Q: What chemical problem does this site on a Staphylococcus DUF1542 domain-containing protein pose for a nanobody?

A: Its helices and adjoining loop mix acids and amides with small hydrophobic side chains. A binder must cover the hydrophobic spots while replacing the hydrogen bonds that polar groups make with water. Every structure and outcome here comes from calculation, not experiment.

Q: Numbering runs sequentially along each chain, not by an antibody scheme.

Target: ADTILNEDANHVETTNRASQAEIDGLVTKLQAALIDNQAAIAELDAKAQEKVTAAQQSKKVTQDEVAALVTKINNDKNNAIAEINKQKSAQGVTTEKDNGIAVLEQDVITP

Starting nanobody: QVQLVETGGGLVQPGGSLKLSCAASGSDLDIPSMGWYRQAPGKQRELVATMTDDGRTYSEDSVKGRFTISRDNAKNTVYLQMNSLKPEDTAVYYCNAIILDGYRRAYWGQGTQVTVSS

Predicted structure:
Amino acid sequence: ADTILNEDANHVETTNRASQAEIDGLVTKLQAALIDNQAAIAELDAKAQEKVTAAQQSKKVTQDEVAALVTKINNDKNNAIAEINKQKSAQGVTTEKDNGIAVLEQDVITP
Amino acid sequence: QVQLVETGGGLVQPGGSLKLSCAASGSDLDIPSMGWYRQAPGKQRELVATMTDDGRTYSEDSVKGRFTISRDNAKNTVYLQMNSLKPEDTAVYYCNAIILDGYRRAYWGQGTQVTVSS
């Protein structure tokens, strides 16, 4: 009984142990992808704050126009973060981050 | 699939003029913003000018008074009239469009070389 259970457990556990190595590899990939997302999100947050500050410092537009631009900046940031969080590769994260930065760069005061 | 095609680059003497053109391919595109970036050798790409679909514009300080952006919304086309060109304007110029496709997405052209040779 113990020998049979060990053999069956070893066979199943050997199959699961190969699966464990695969799981460990996936955990490593997920941790790396999470780290990449956090850095990309931080870049978007920094760009959005830069644009919000520029909008708030403008002397050429009304407070309602500033508020509308700030709302647009935050919406564009949040949409870019959502697209980043859909990505399954570091390359996809970088692509969506770069696209989000470009969108934010064009959130400018246009008196 | 959206494609942006730039034309109008070339070699020009200082003080000269060029007009860049960029058309976004497609019909029924919603393009709230079109603009121009440039990238000089060894430098990061920078926004030069942008124009909204309702005609509001932005230009960086170094080109104000010299560069004029315009759009033809019916043709999904943006232009950059570049006057009083200087050697420091030498760069690859990239067309950009912000297109509403569920959310605001950036599309880029291939770039057109502008060289101002003294």

Each round mutates the working design, the best so far. Is any binding penalty predicted from Y103->N?

A: None; it's a predicted bonus, and the mutation stays. In the binder's CDR3, Y103 lies against target N79 and E83 and hydrogen-bonds to target E96. Asparagine trades these contacts for a hydrogen bond to E83, while binder R105 settles against target N99. A compact amide may suit this polar patch better than a ring.

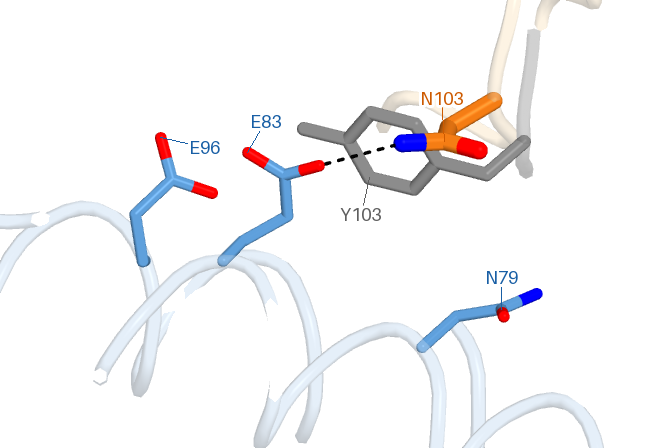
Y103->N near target N79, E83 and E96, with the old side chain gray, the new one orange and target residues blue. The close-ups each come from a single predicted structure, whose polar contacts are dashed; some don't hold up in repeat predictions, and the text doesn't count them.

Q: Does A106->R favour binding or disfavour it?

A: It strongly disfavours predicted binding. Binder A106, in CDR3, hydrogen-bonds through its backbone to target N99. With arginine, no reliable pose emerges, perhaps because a long, charged side chain fits poorly so near the helix.

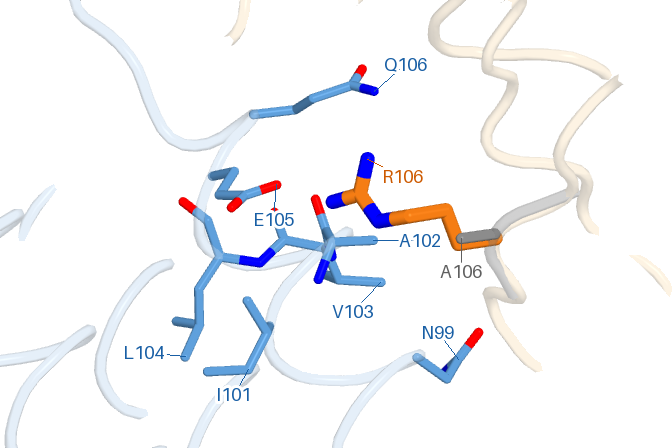
A106->R overlaid on the earlier pose, beside target N99, A102 and V103.

Q: How would S33->A, R56->Q, I98->V and R104->M together change engagement with the target?

A: They weaken modelled engagement sharply, leaving the pose uncertain. In the working design, binder S33 (CDR1) hydrogen-bonds to target Q106, and binder R56 (CDR2) to target T110. In CDR3, I98 rests on target V103 and Q106, and R104 forms salt bridges with target D76 and D107. The set removes a hydroxyl and positive charges and trims a hydrophobic side chain, so no single mutation can be blamed.

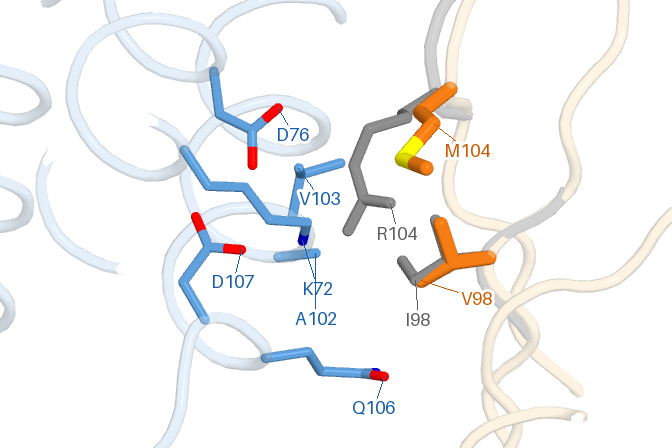
R104->M and I98->V overlaid on the earlier pose, near target D76, V103, Q106 and D107.

Q: Is the version with T50->Q, T57->M, I98->Y and R104->M a better binder than the working design?

A: No, it's predicted to be far poorer, with no dependable pose. In the binder's CDR2, T50 hydrogen-bonds to target Q106, while T57 only grazes the target's loop. Crowding at binder positions 50 or 98, or the lost charge at 104, could each contribute.

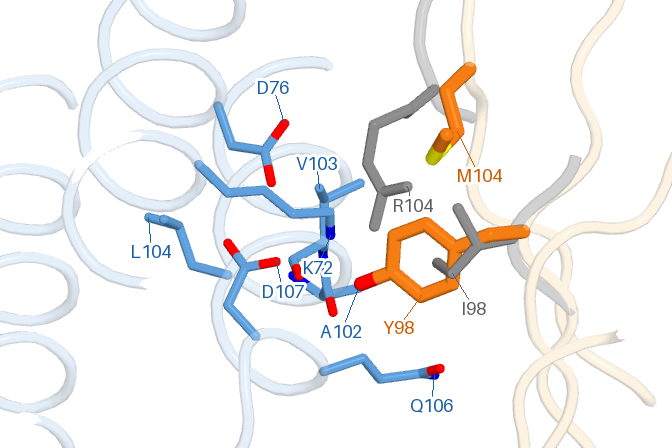
R104->M and I98->Y overlaid on the earlier pose, near target D76, V103, Q106 and D107.

Q: Will S33->T let the binder engage more strongly?

A: No, about as strongly in the prediction, so serine stays. Threonine keeps a hydroxyl but only brushes target Q106, and binder T50 switches from hydrogen bonding to packing against that glutamine. The contacts don't explain why losing these bonds costs so little.

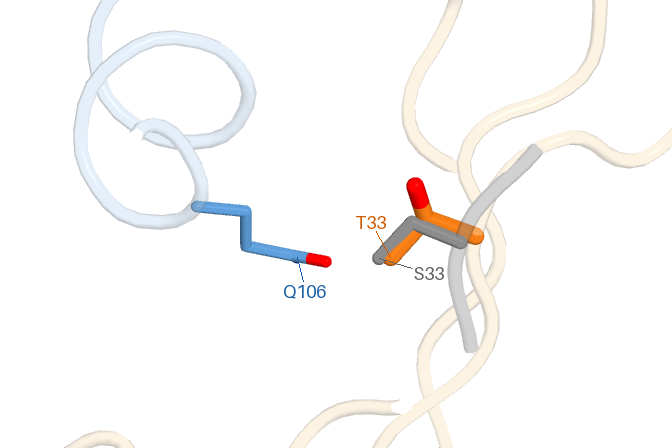
S33->T beside target Q106.

Q: Is any binding penalty expected from T52->F?

A: None; the model shows a bonus, and it is carried forward. Binder T52, in CDR2, has no lasting target contact, whereas phenylalanine reaches V108 and T110 in the target's loop. Covering their methyl groups plausibly outweighs the salt bridge lost between binder R104 and target D107.

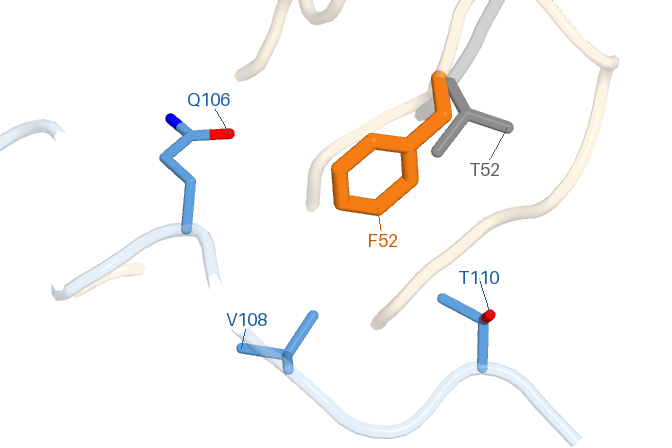
T52->F near target Q106, V108 and T110.

Q: Do I98->L, N103->L, R104->T and R105->Y together favour binding or disfavour it?

A: They heavily disfavour computed binding, and no clear pose remains. Binder N103, R104 and R105 pair with target E83, D76 and E96, respectively. Stripping an amide and positive charges from this acidic face is a likely cost, though the reshaped side chain at binder 98 may also matter.

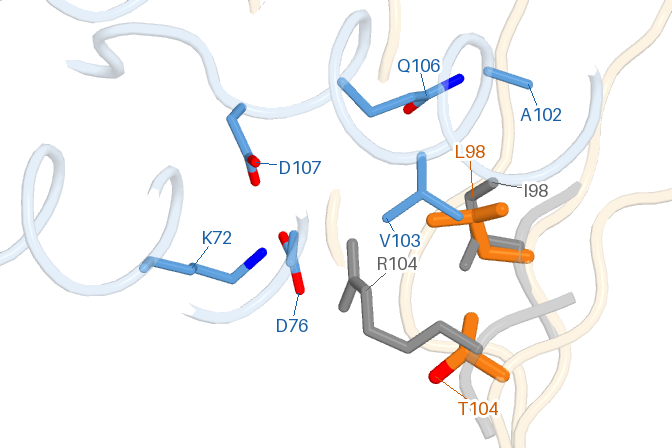
R104->T and I98->L overlaid on the earlier pose, near target D76, V103 and Q106.

Q: How would R104->V alone change engagement?

A: It greatly weakens predicted engagement. Binder R104, despite the target's like-charged K72 nearby, forms a salt bridge with D76, lies along V103 and bonds through its backbone to N99. Valine yields no trustworthy pose. This design may depend on arginine's reach and charge, or tolerate a branched hydrophobic replacement badly.

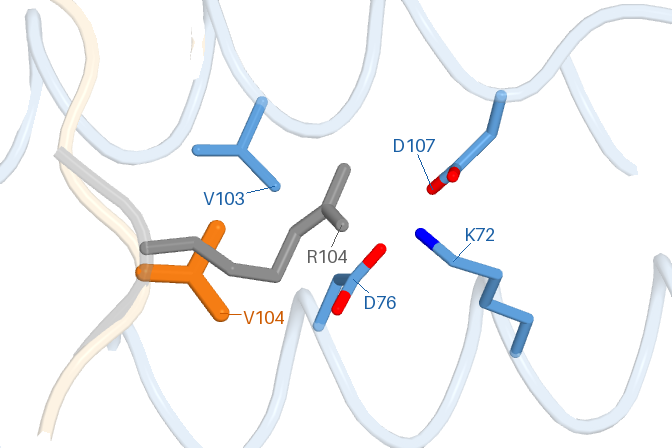
R104->V near target K72, D76, V103 and D107.

Q: Is the A106->V version a better binder?

A: No, it's modelled as much poorer. Binder A106's backbone bond to target N99 gives way to an unresolved pose. Valine could make the same bond, so the added bulk may be awkward in this particular arrangement.

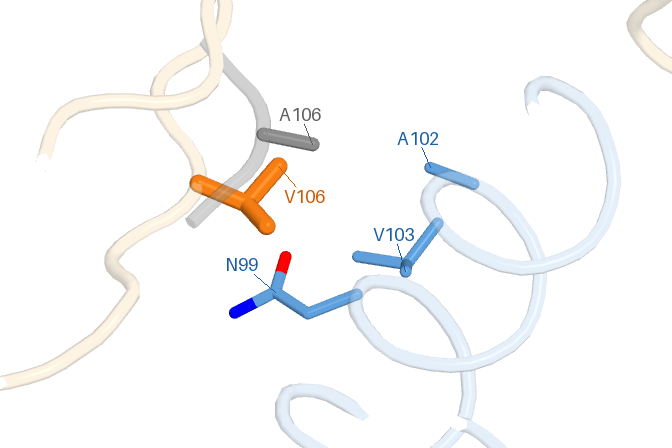
A106->V near target N99, A102 and V103.

Q: Will I98->W let the binder engage more strongly?

A: No, far less strongly by prediction. Binder I98 nestles against target V103 and Q106, and tryptophan finds no convincing pose. Its broad ring probably doesn't fit a space that suits isoleucine's shape.

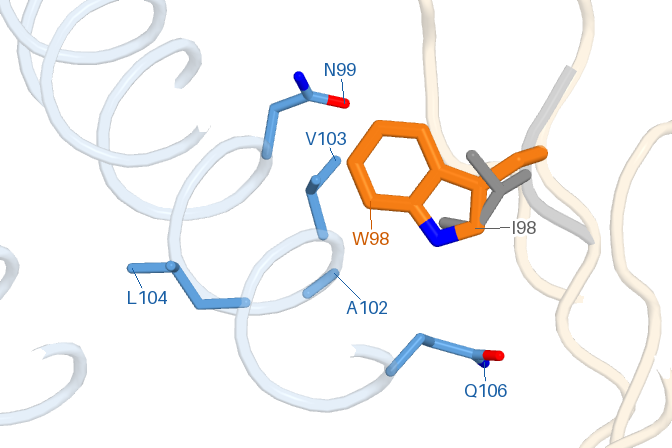
I98->W overlaid on the earlier pose, near target A102, V103 and Q106.

Q: Is any binding penalty predicted from R105->L?

A: Yes, a large predicted penalty, with no settled pose. Binder R105 forms a salt bridge with target E96 and leans on target N99. Leucine can pack but cannot pair with an acid, which suggests the charge matters.

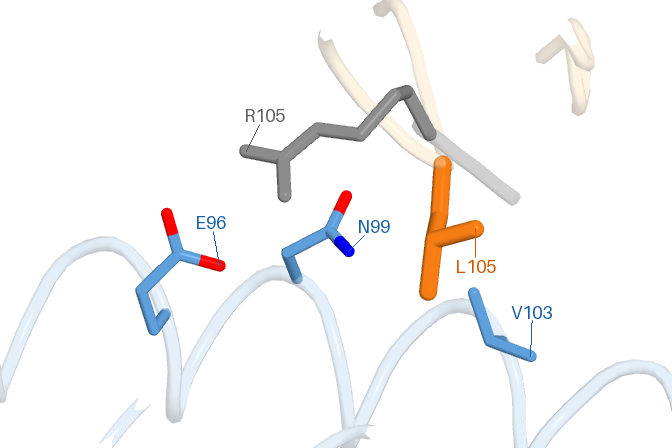
R105->L near target E96, N99 and V103.

Q: Does S33->N favour binding or disfavour it?

A: It disfavours modelled binding. At binder position 33, both serine and asparagine hydrogen-bond to target Q106, so the contacts leave the loss unexplained.

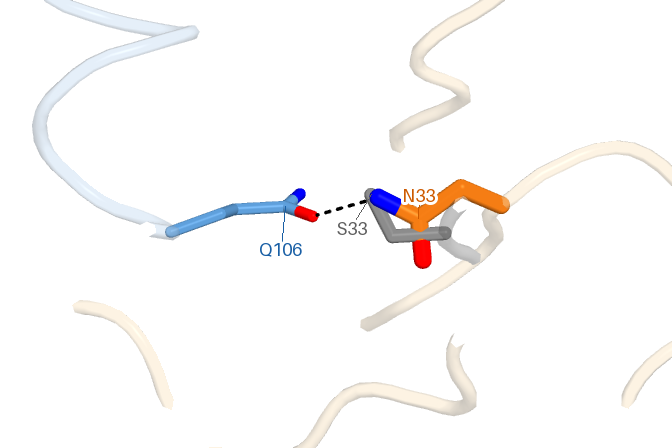
S33->N beside target Q106.

Q: How would P32->N, Y58->H, L100->Y and A106->V together change engagement?

A: They strengthen predicted engagement, and all join the working design. Binder position 32, in CDR1, makes no steady contact either way. H58, in CDR2, packs on target V108 as tyrosine did. In CDR3, Y100 skims target K72 where leucine had no stable contact, and V106 packs against target N99.

The pose also shifts. Binder framework residue Y37 leaves target E105, packs on A102, and hydrogen-bonds to A102's backbone and to Q106, while binder T50 loses its bond to Q106. The new seating may explain why valine, so costly alone, is now accommodated, but no one mutation earns the credit.

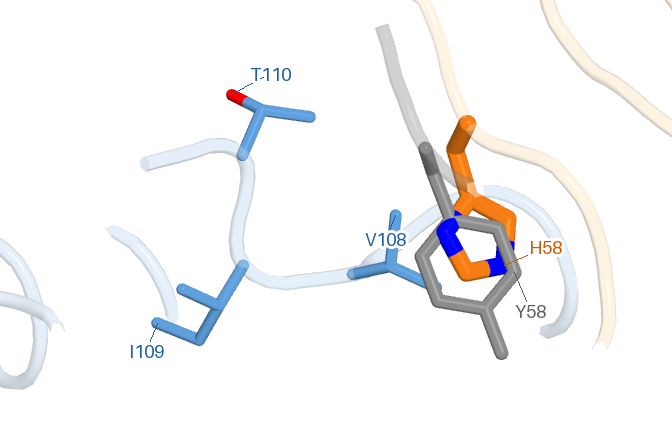
Y58->H near target V108, I109 and T110.

Q: Is the H58->T version a better binder?

A: No, it's expected to be far poorer. Binder H58 lies against target V108, and threonine makes no lasting contact. Since tyrosine also reaches that valine, a ring seems useful for spanning the gap.

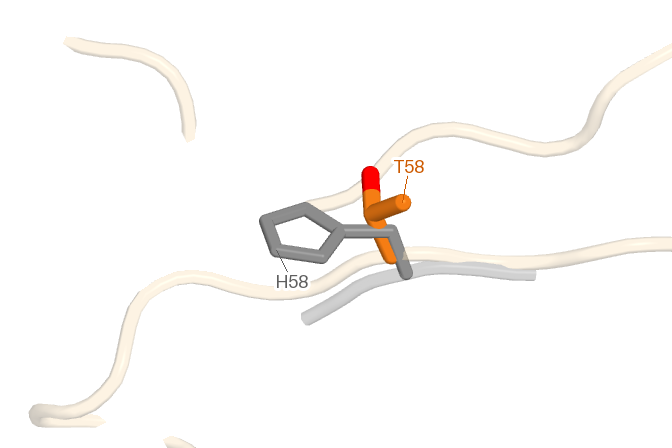
H58->T with the earlier binder overlaid on the new pose, and no target residue close enough to draw.

Q: Will S33->Y, F52->L, Y100->F and V106->T let the binder engage more strongly?

A: No, much less strongly in the model, and the pose becomes uncertain. Tyrosine at binder 33 may crowd target Q106, leucine may cover target V108 and T110 less well, and threonine adds polarity where valine packs on target N99. Binder 100 also loses its hydroxyl near target K72. These effects can't be separated.

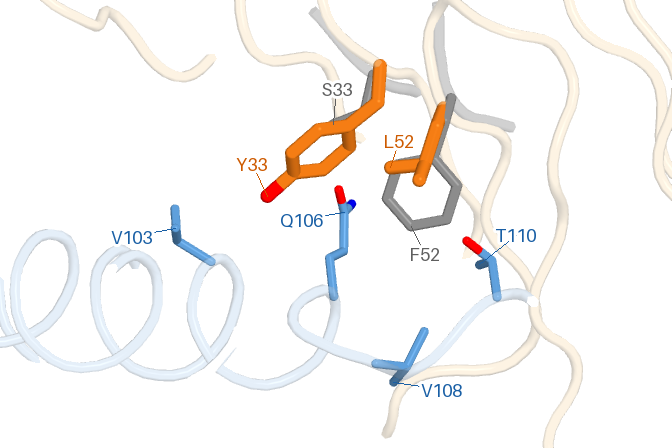
F52->L and S33->Y overlaid on the earlier pose, near target Q106, V108 and T110.

Q: Is any binding penalty expected from R56->K, Y100->S, R104->S and V106->I?

A: None is predicted, and no bonus either, so the working design stands. Binder K56 still packs on target T110 but lacks arginine's hydrogen bonds, and S100 loses the faint contact with target K72. Binder S104 only grazes target D76 and N79, giving up the salt bridge, while I106 reaches target V103 as well as N99.

Elsewhere, binder S33 and Y37 lose their bonds to target Q106, and binder L47 leaves target E105. In exchange, Y37 bonds to E105, binder T50 bonds to Q106, and binder N103 packs on target N79. Gains may offset losses, so binder R104 is not indispensable in every setting.

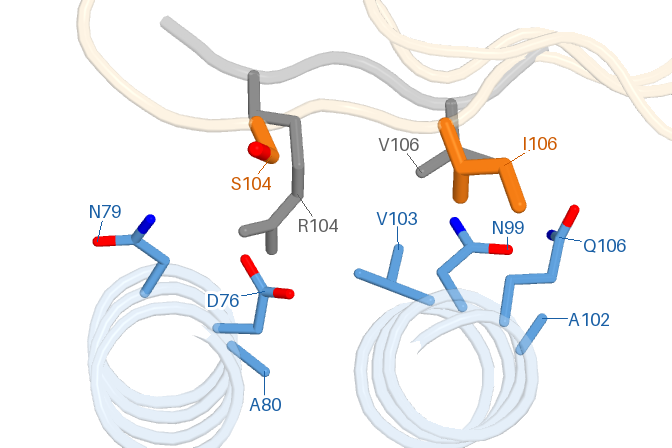
R104->S and V106->I near target D76, N79, N99 and V103.

Q: Which design is best overall?

A: The one carrying P32->N, T52->F, Y58->H, L100->Y, Y103->N and A106->V. It is predicted to bind far better than the start, with a confidently modelled interface.

Its sequence: QVQLVETGGGLVQPGGSLKLSCAASGSDLDINSMGWYRQAPGKQRELVATMFDDGRTHSEDSVKGRFTISRDNAKNTVYLQMNSLKPEDTAVYYCNAIIYDGNRRVYWGQGTQVTVSS

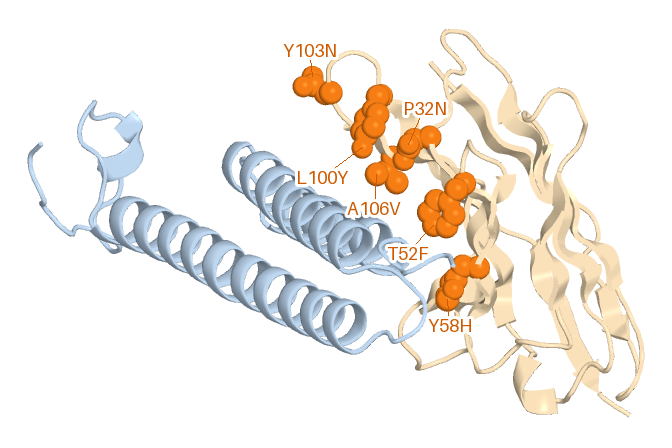
The final complex, with the target pale blue, the binder pale orange and the side chains that differ from the start as orange spheres.

Q: What does this target want from a binder?

A: The predictions favour rings at binder 52 and 58 over target V108 and T110, with binder R56 bonding to T110. On the helix, they favour binder I98 against target V103, and framework Y37 and W108 against target A102. Target Q106 takes hydrogen bonds from binder S33, Y37 and N96, with serine or threonine preferred at 33.

Toward the target's acids, they favour asparagine at binder 103 and arginine at 105 and 104, though serine at 104 is tolerated alongside other mutations. Valine or isoleucine at binder 106 is accommodated only with accompanying changes. They disfavour a bulky ring at binder 98, arginine at 106, threonine at 58, and hydrophobic replacements for the CDR3 arginines.